# Designing a minibinder for an IS200-like transposase protein

The target is a transposase IS200-like domain-containing protein from Eubacteriales: MDPPQRKQNRLLGYNYNRPGYYFITVCIKKHVEMLGRVVRECRGAHCAPANVQLSDIGHVVENAILQIPKHHGDVRVDKYVIMPNHIHLILVLGWENGRTMCAPTRRSSIPGILHGMKEAVTKTIGFPIWQKSYHDHIIRGEADYRRIWEYIETNPAKWREDCYYEEGK

The starting binder has 73 residues: MLTKDERAELFESTFGEVLATVTDKEKLRDVKEVFVEPARYIEKNRGGDPRAFALLLRAFYEALAEIERRLAQ

Modelled complex:
């Protein structure tokens, strides 16, 4: 018979020295809701899951997010959401199959990835929209990743409770 | 890949959506402030096409005039 399972939350030796998982938040200046709006369609008592109906600028931002791996071969985007006044990303740096060929002399960095994304949007739409800063959080293990993934997944449904939500905007 | 006409239309459509949800004068001032930088940026990035430059600036000033009208109410 299988023994009882007792696992500690952080027990199984995940290695923080491996390629990094990052939770990133980037905000629009003054939290102006220019990327879209949260919508939820209901028929009687049955409601579809909330989602963000992207504006035209919101679509430009989505395209820029999807281009990140194409500009940075050592980076992938595991999950993202575009909210009316900010975005969330899970970025994974250094995930490729290791250095099997001549690697470039530099590796991708969070500041460089985000600068490139922000610049691509600015060049496309003709003017800047982003706050200069961003928030990053190093994802520490599988439980932390799952919690953050779920937060991103449910963000549209919880928009009115979000810390970036401002009444009257 | 956006044309200069498409940039003006993109600005106009997005601004319209933003204004549809803004009711507070303090937030209107925030929206106004965010659009001041675009005028400066457009001015600095003058191309060889004066009409495309004029179109985006015109859209900006029309948006600004609408914000000022609401603030004066």
């Amino acid at each position: 018979m299988d023994p009882p399972q007792r696992k500690q939350n952080r027990l199984l030796g995940y290695n923080y020295n491996r390629p990094g998982y990052y939770f990133i938040t980037v905000c629009i200046k003054k939290h102006v809701e220019m990327l879209g709006r949260v919508v939820r369609e209901c028929r009687g008592a049955h409601c579809a899951p909330a989602n963000v109906q992207l504006s035209d600028i919101g679509h430009v931002v989505e395209n820029a997010i999807l281009q990140i791996p194409k500009h940075h071969g050592d980076v992938r985007v595991d999950k993202y959401v575009i909210m009316p006044n900010h975005i969330h990303l899970i970025l994974v740096l250094g995930w490729e199959n290791g250095r099997t060929m001549c690697a470039p002399t530099r590796r991708s960095s969070i500041p460089g990835i985000l600068h490139g994304m922000k610049e691509a949007v600015t060049k496309t739409i003709g003017f800047p929209i982003w706050q200069k800063s961003y928030h990053d959080h190093i994802i520490r293990g599988e439980a932390d990743y799952r919690r953050i993934w779920e937060y991103i997944e449910t963000n549209p449904a919880k928009w009115r409770e979000d810390c970036y939500y401002e009444e009257g905007k | 890949m956006l044309t200069k006409d498409e940039r003006a239309e993109l600005f106009e459509s997005t601004f319209g959506e933003v204004l549809a949800t803004v009711t507070d004068k303090e937030k209107l001032r925030d929206v106004k402030e965010v659009f001041v930088e675009p005028a400066r940026y457009i001015e600095k990035n003058r191309g060889g096409d004066p009409r495309a430059f004029a179109l985006l600036l015109r859209a900006f000033y029309e948006a600004l005039a609408e914000i000022e009208r609401r603030l004066a109410q």

The site includes a target loop from Lys29 to Met34, helical residues around Ile57 and Ile125, a loop bearing Phe127, and the tail near Lys169. The binder meets it mainly with its first two helices.

All structures and binding effects here are computed, not measured. Each mutant is built on, and compared with, the best design so far, called the reference.

## The helices facing the site

What happens when the binder takes R7I and D30E together?

Result: The predicted effect is strongly negative. In the reference, Arg7 hydrogen-bonds to the backbone of target Thr124 and leans on target Ile125, while Asp30 rests against target Lys30. Isoleucine cannot make that side-chain hydrogen bond, but the mutant has no reliable placement on the target, and neither mutation can be blamed alone.

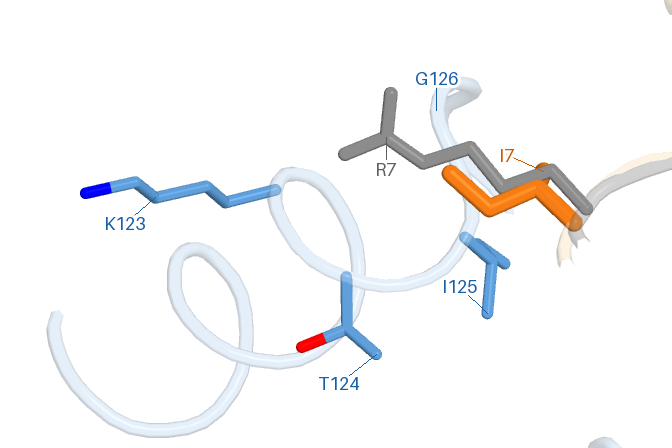
R7I near target Thr124 and Ile125, with the old side chain gray, the new one orange and target residues blue. Dashes in these pictures mark polar contacts in a single prediction; the description keeps to bonds found in a majority of the models.

How does V18T fare in helix 1?

Result: It is predicted to be harmless, with no gain either. Binder Val18 sits against target Val32 and Met34. Threonine, similar in shape but more polar, only grazes them and target Glu33. The reference stays.

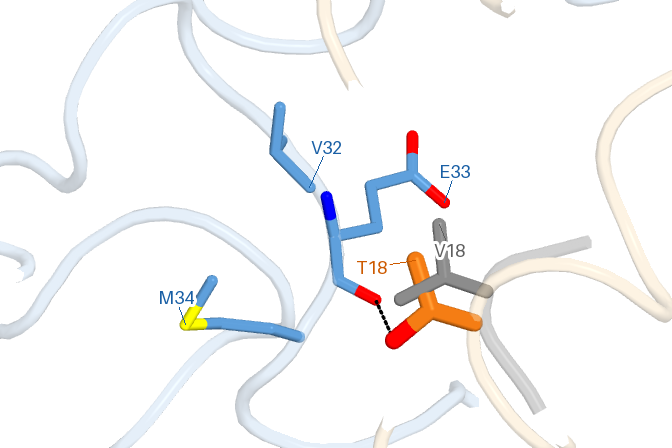
V18T beside target Val32, Glu33 and Met34.

What does an extra carbon in helix 2 do, with V34I?

Result: The modelled interface improves. Binder Val34 contacts target Lys29, Lys30 and Val32; isoleucine trades Lys30 for Phe127, plausibly reaching the ring through its greater length. Binder Thr14 also gains contact with target Ser55 and a hydrogen bond to the backbone of target Ile57. This mutant becomes the reference.

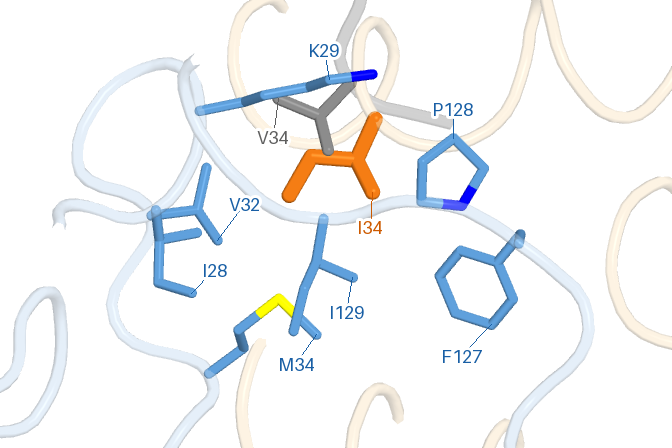
V34I among target Lys29, Val32 and Phe127.

## Helix 3 and the Phe127 loop

How about a shorter side chain, with L56V?

Result: This is expected to hurt badly. Binder Leu56 lies against target Gly126 and Phe127, whereas the mutant cannot be positioned with confidence. Valine has less reach and is less comfortable in a helix, and either could matter.

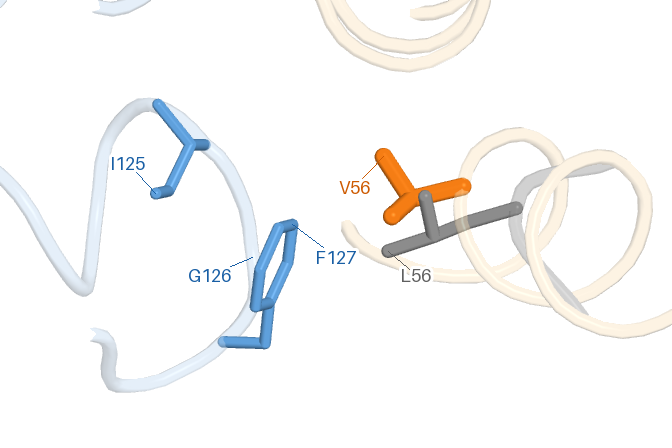
L56V near target Ile125, Gly126 and Phe127.

What follows from F53Y with F60L?

Result: The modelled interface deteriorates sharply. Binder Phe53 touches target Gly126, and binder Phe60 touches target Phe127; neither replacement holds a consistent contact. Thr14 also loses its new interactions, although binder Leu10 and Ile34 pick up others. The added hydroxyl, the lost ring or both may be responsible.

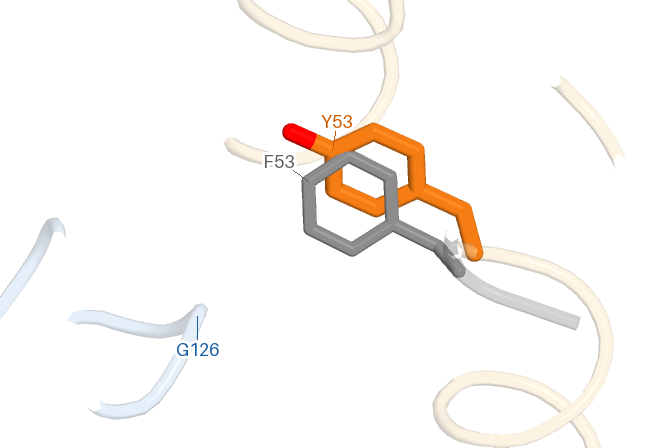
F53Y near target Gly126.

## Along the Lys29 to Met34 loop

What is the effect of V18Q?

Result: It is expected to reduce affinity greatly. Binder Val18 contacts target Met34 in this reference, and the glutamine mutant finds no dependable binding position. A long polar side chain probably suits this greasy spot poorly.

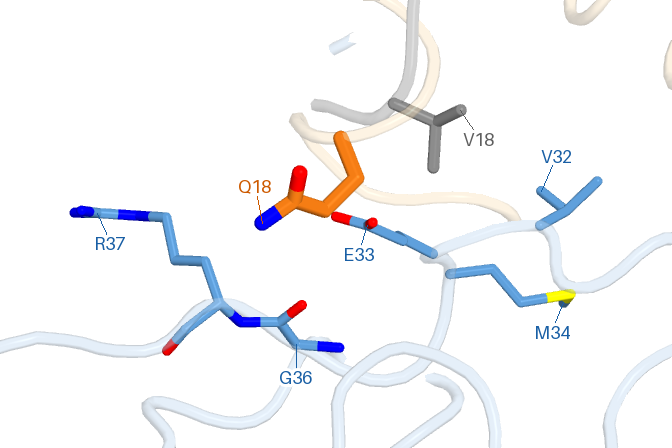
V18Q, laid onto the earlier design's pose, near target Val32, Glu33 and Met34.

How does D30T play out in helix 2?

Result: The mutation is predicted to be very harmful. Binder Thr30 touches target Lys30 just as aspartate does, but Thr14 loses its hold on target Ser55 and Ile57. Removing a negative charge beside a lysine may contribute.

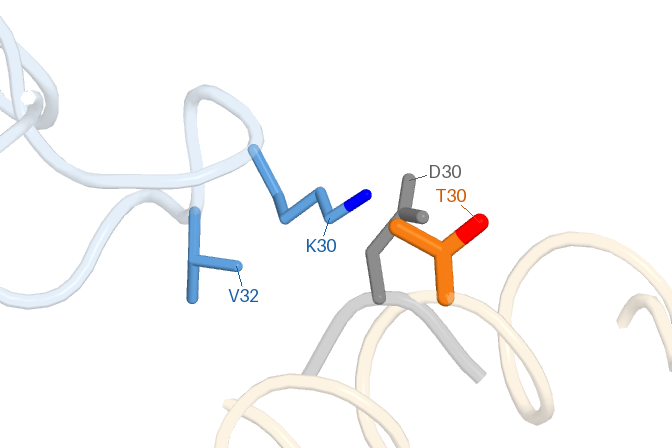
D30T beside target Lys30 and Val32.

And D30N, which keeps aspartate's shape?

Result: The predicted effect is negative, though milder than with threonine. Contact with target Lys30 persists, so the contacts do not explain the loss. Both neutral replacements fall short, suggesting that the charge matters.

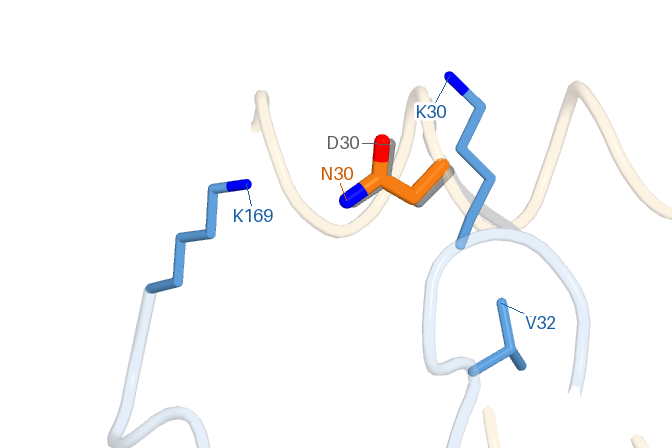
D30N near target Lys30, Val32 and Lys169.

## Around Asp56, Ile57 and Phe127

What comes of pairing L2W with P38A?

Result: The pair is expected to help. In the binder's opening loop, Leu2 touches target Thr124, while the larger tryptophan lies against target Asp56 and Val60. Binder Ala38 keeps proline's contact with target Phe127 but drops Pro128, and may let helix 2 form more regularly.

Binder Arg7 gains target Gly126 as Leu56 loses it, and binder Leu10 gains target Ile57 and Ile125. The credit cannot be divided, and both mutations enter the reference.

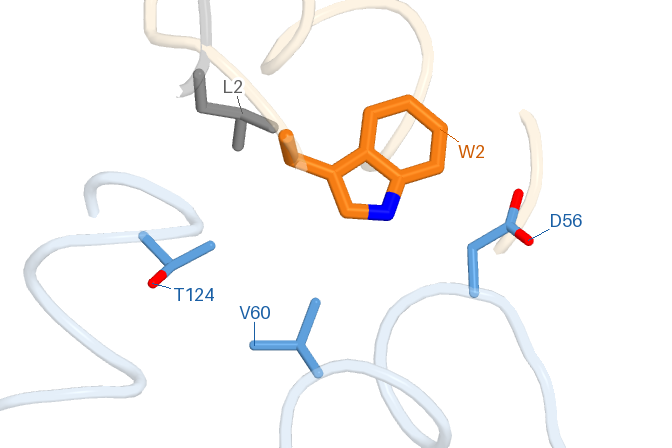
L2W with target Asp56, Val60 and Thr124.

What about T14V together with I34V, a return to the original valine?

Result: This combination is expected to enhance affinity. Binder Val14 gives up threonine's contact with target Ser55 and its hydrogen bond to the Ile57 backbone, but stays against target Met34 and Ile57, where a nonpolar side chain plausibly fits well. Binder Val34 keeps target Lys29 and Lys30 and releases Val32, which binder Val18 now touches.

Both mutations are carried forward. Since they arrive together, this does not show that valine beats isoleucine at position 34.

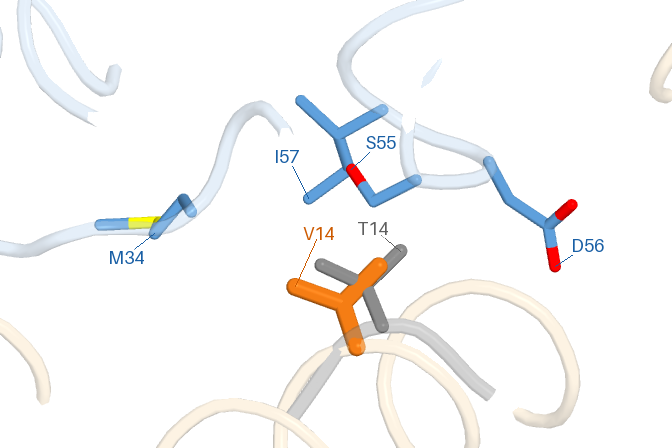
T14V among target Met34, Ser55 and Ile57.

## The end of helix 1 and the target's tail

How does the binder respond to V18T plus T21Q?

Result: The predicted effect is severely negative. Binder Thr18 exchanges valine's contacts with target Val32 and Met34 for a hydrogen bond to the backbone of target Glu33. Binder Thr21 skims target Gly168 and Lys169, but glutamine finds no lasting partner. Farther off, binder Arg7 loses target Ile125 and Gly126, and binder Phe11 loses target Phe127, hinting at a wider shift.

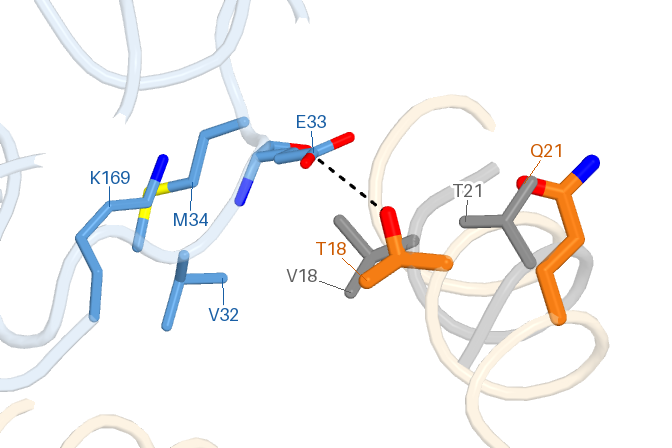
V18T and T21Q near target Val32, Glu33, Met34 and Lys169.

What do E17Q and D24E do together?

Result: They are expected to hurt. Binder position 17 only brushes target Ser55, before and after. In the following loop, the longer Glu24 settles against target Gly168, which aspartate merely grazes. Binder Arg7 and Leu56 both lose target Gly126, but the local contacts offer no clear cause.

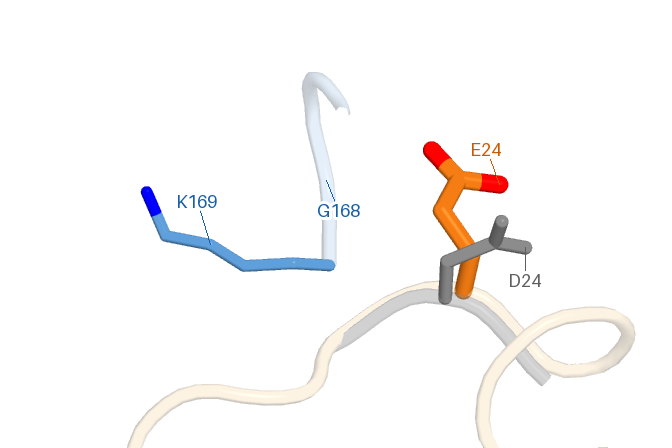
D24E beside target Gly168 and Lys169.

How does an aromatic ring fare, in V18F with T21S?

Result: The modelled interface deteriorates greatly. Binder Phe18 keeps target Val32 but swaps Met34 for Glu33, and Ser21 makes no stable contact. Binder Arg7 loses its hydrogen bond to target Thr124 and its contacts with Ile125 and Gly126, while binder Asp30 nears the like-charged target Glu166. The bulky ring may displace the binder, though serine could share the blame.

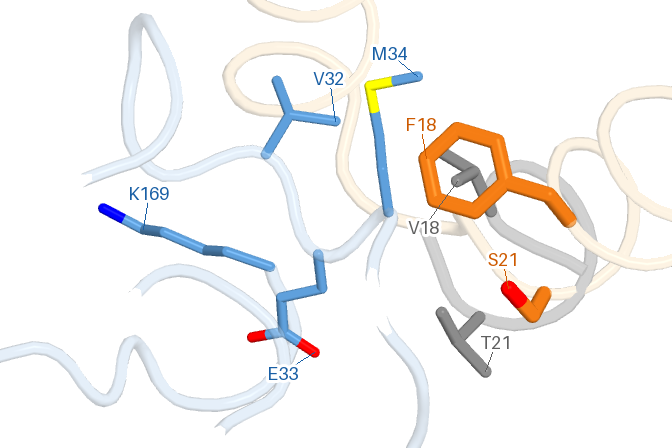
V18F and T21S near target Val32, Glu33, Met34 and Lys169.

What does a nonpolar side chain bring, with T21L?

Result: It is predicted to be harmful. Like threonine, leucine hardly reaches target Lys169, so it gains little at the tail. Binder Arg7 meanwhile loses its hydrogen bond to the backbone of target Lys123, along with its Ile125 and Gly126 contacts.

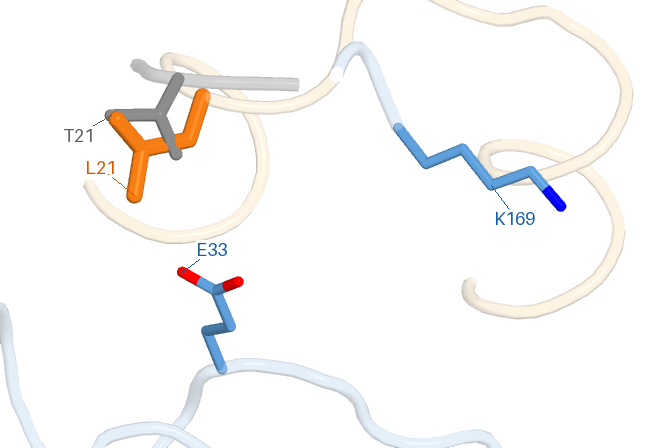
T21L near target Glu33 and Lys169.

What does V18T do alone in the current reference?

Result: This time it is expected to reduce affinity. Binder Thr18 leaves target Val32 and Met34 and only skims Glu33. Binder Phe15 gains target Met34 and Phe127, while Phe11 loses Phe127. The same mutation is neutral in the starting design, so its cost seems to depend on the surrounding residues.

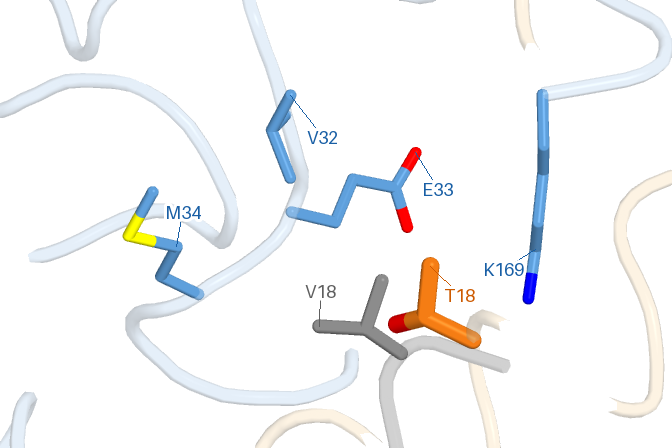
V18T near target Val32, Glu33 and Met34 in the current reference.

And T21Q by itself?

Result: Its predicted effect is negative, though smaller than when paired with V18T. Glutamine makes only glancing contact with target Glu33, Gly168 and Lys169, and binder Arg7 again loses target Gly126. The weak local contacts leave the reason unclear.

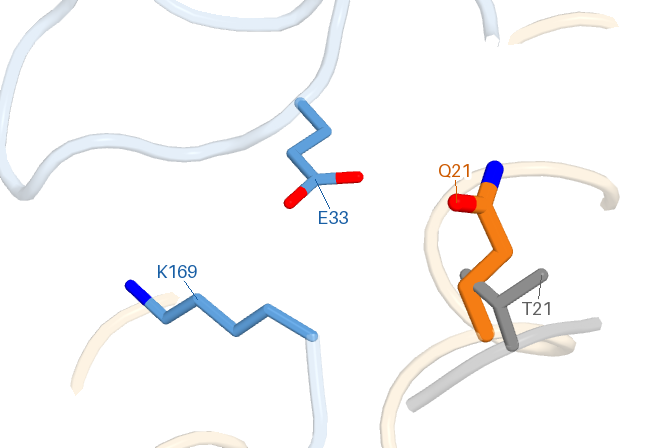
T21Q near target Glu33 and Lys169.

## What this target wants

The best design carries L2W, T14V and P38A, with position 34 back at valine. Its interface is confidently modelled, and it is predicted to be far better than the start: MWTKDERAELFESVFGEVLATVTDKEKLRDVKEVFVEAARYIEKNRGGDPRAFALLLRAFYEALAEIERRLAQ

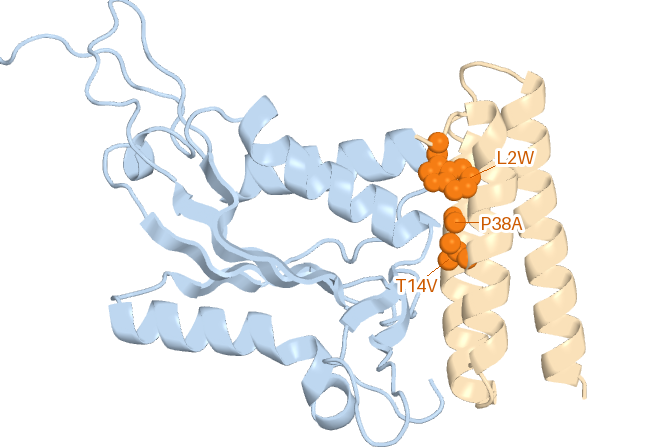
The final complex, with the target pale blue, the binder pale orange and side chains that differ from the start as orange spheres.

The predictions favor a nonpolar centre. Binder Leu10, Val14, Val18 and Val31 cover target Ile57, Ile125, Met34 and Val32. Binder Phe11, Ala38, Tyr41, Ile42 and Phe60 surround target Phe127, with Leu56 against Gly126. Trp2 lies on target Asp56, though it and Ala38 are supported only as a pair. Position 34 accommodates valine or isoleucine.

Polar side chains complete the modelled interface. Binder Arg7 hydrogen-bonds to the backbone of target Lys123 and Thr124, and binder Ser13 to target Asp56. Binder Glu33, Glu37 and Lys27 form salt bridges with target Lys30, Lys29 and Glu166, respectively.

The models favor keeping binder Asp30, Thr21 and a compact, nonpolar residue at position 18. They argue against neutralizing position 30, placing leucine or glutamine at 21, shortening Leu56, or replacing Phe53 and Phe60 together. They also favor preserving Arg7's contacts, which erode in several weaker mutants even when the mutation lies far away.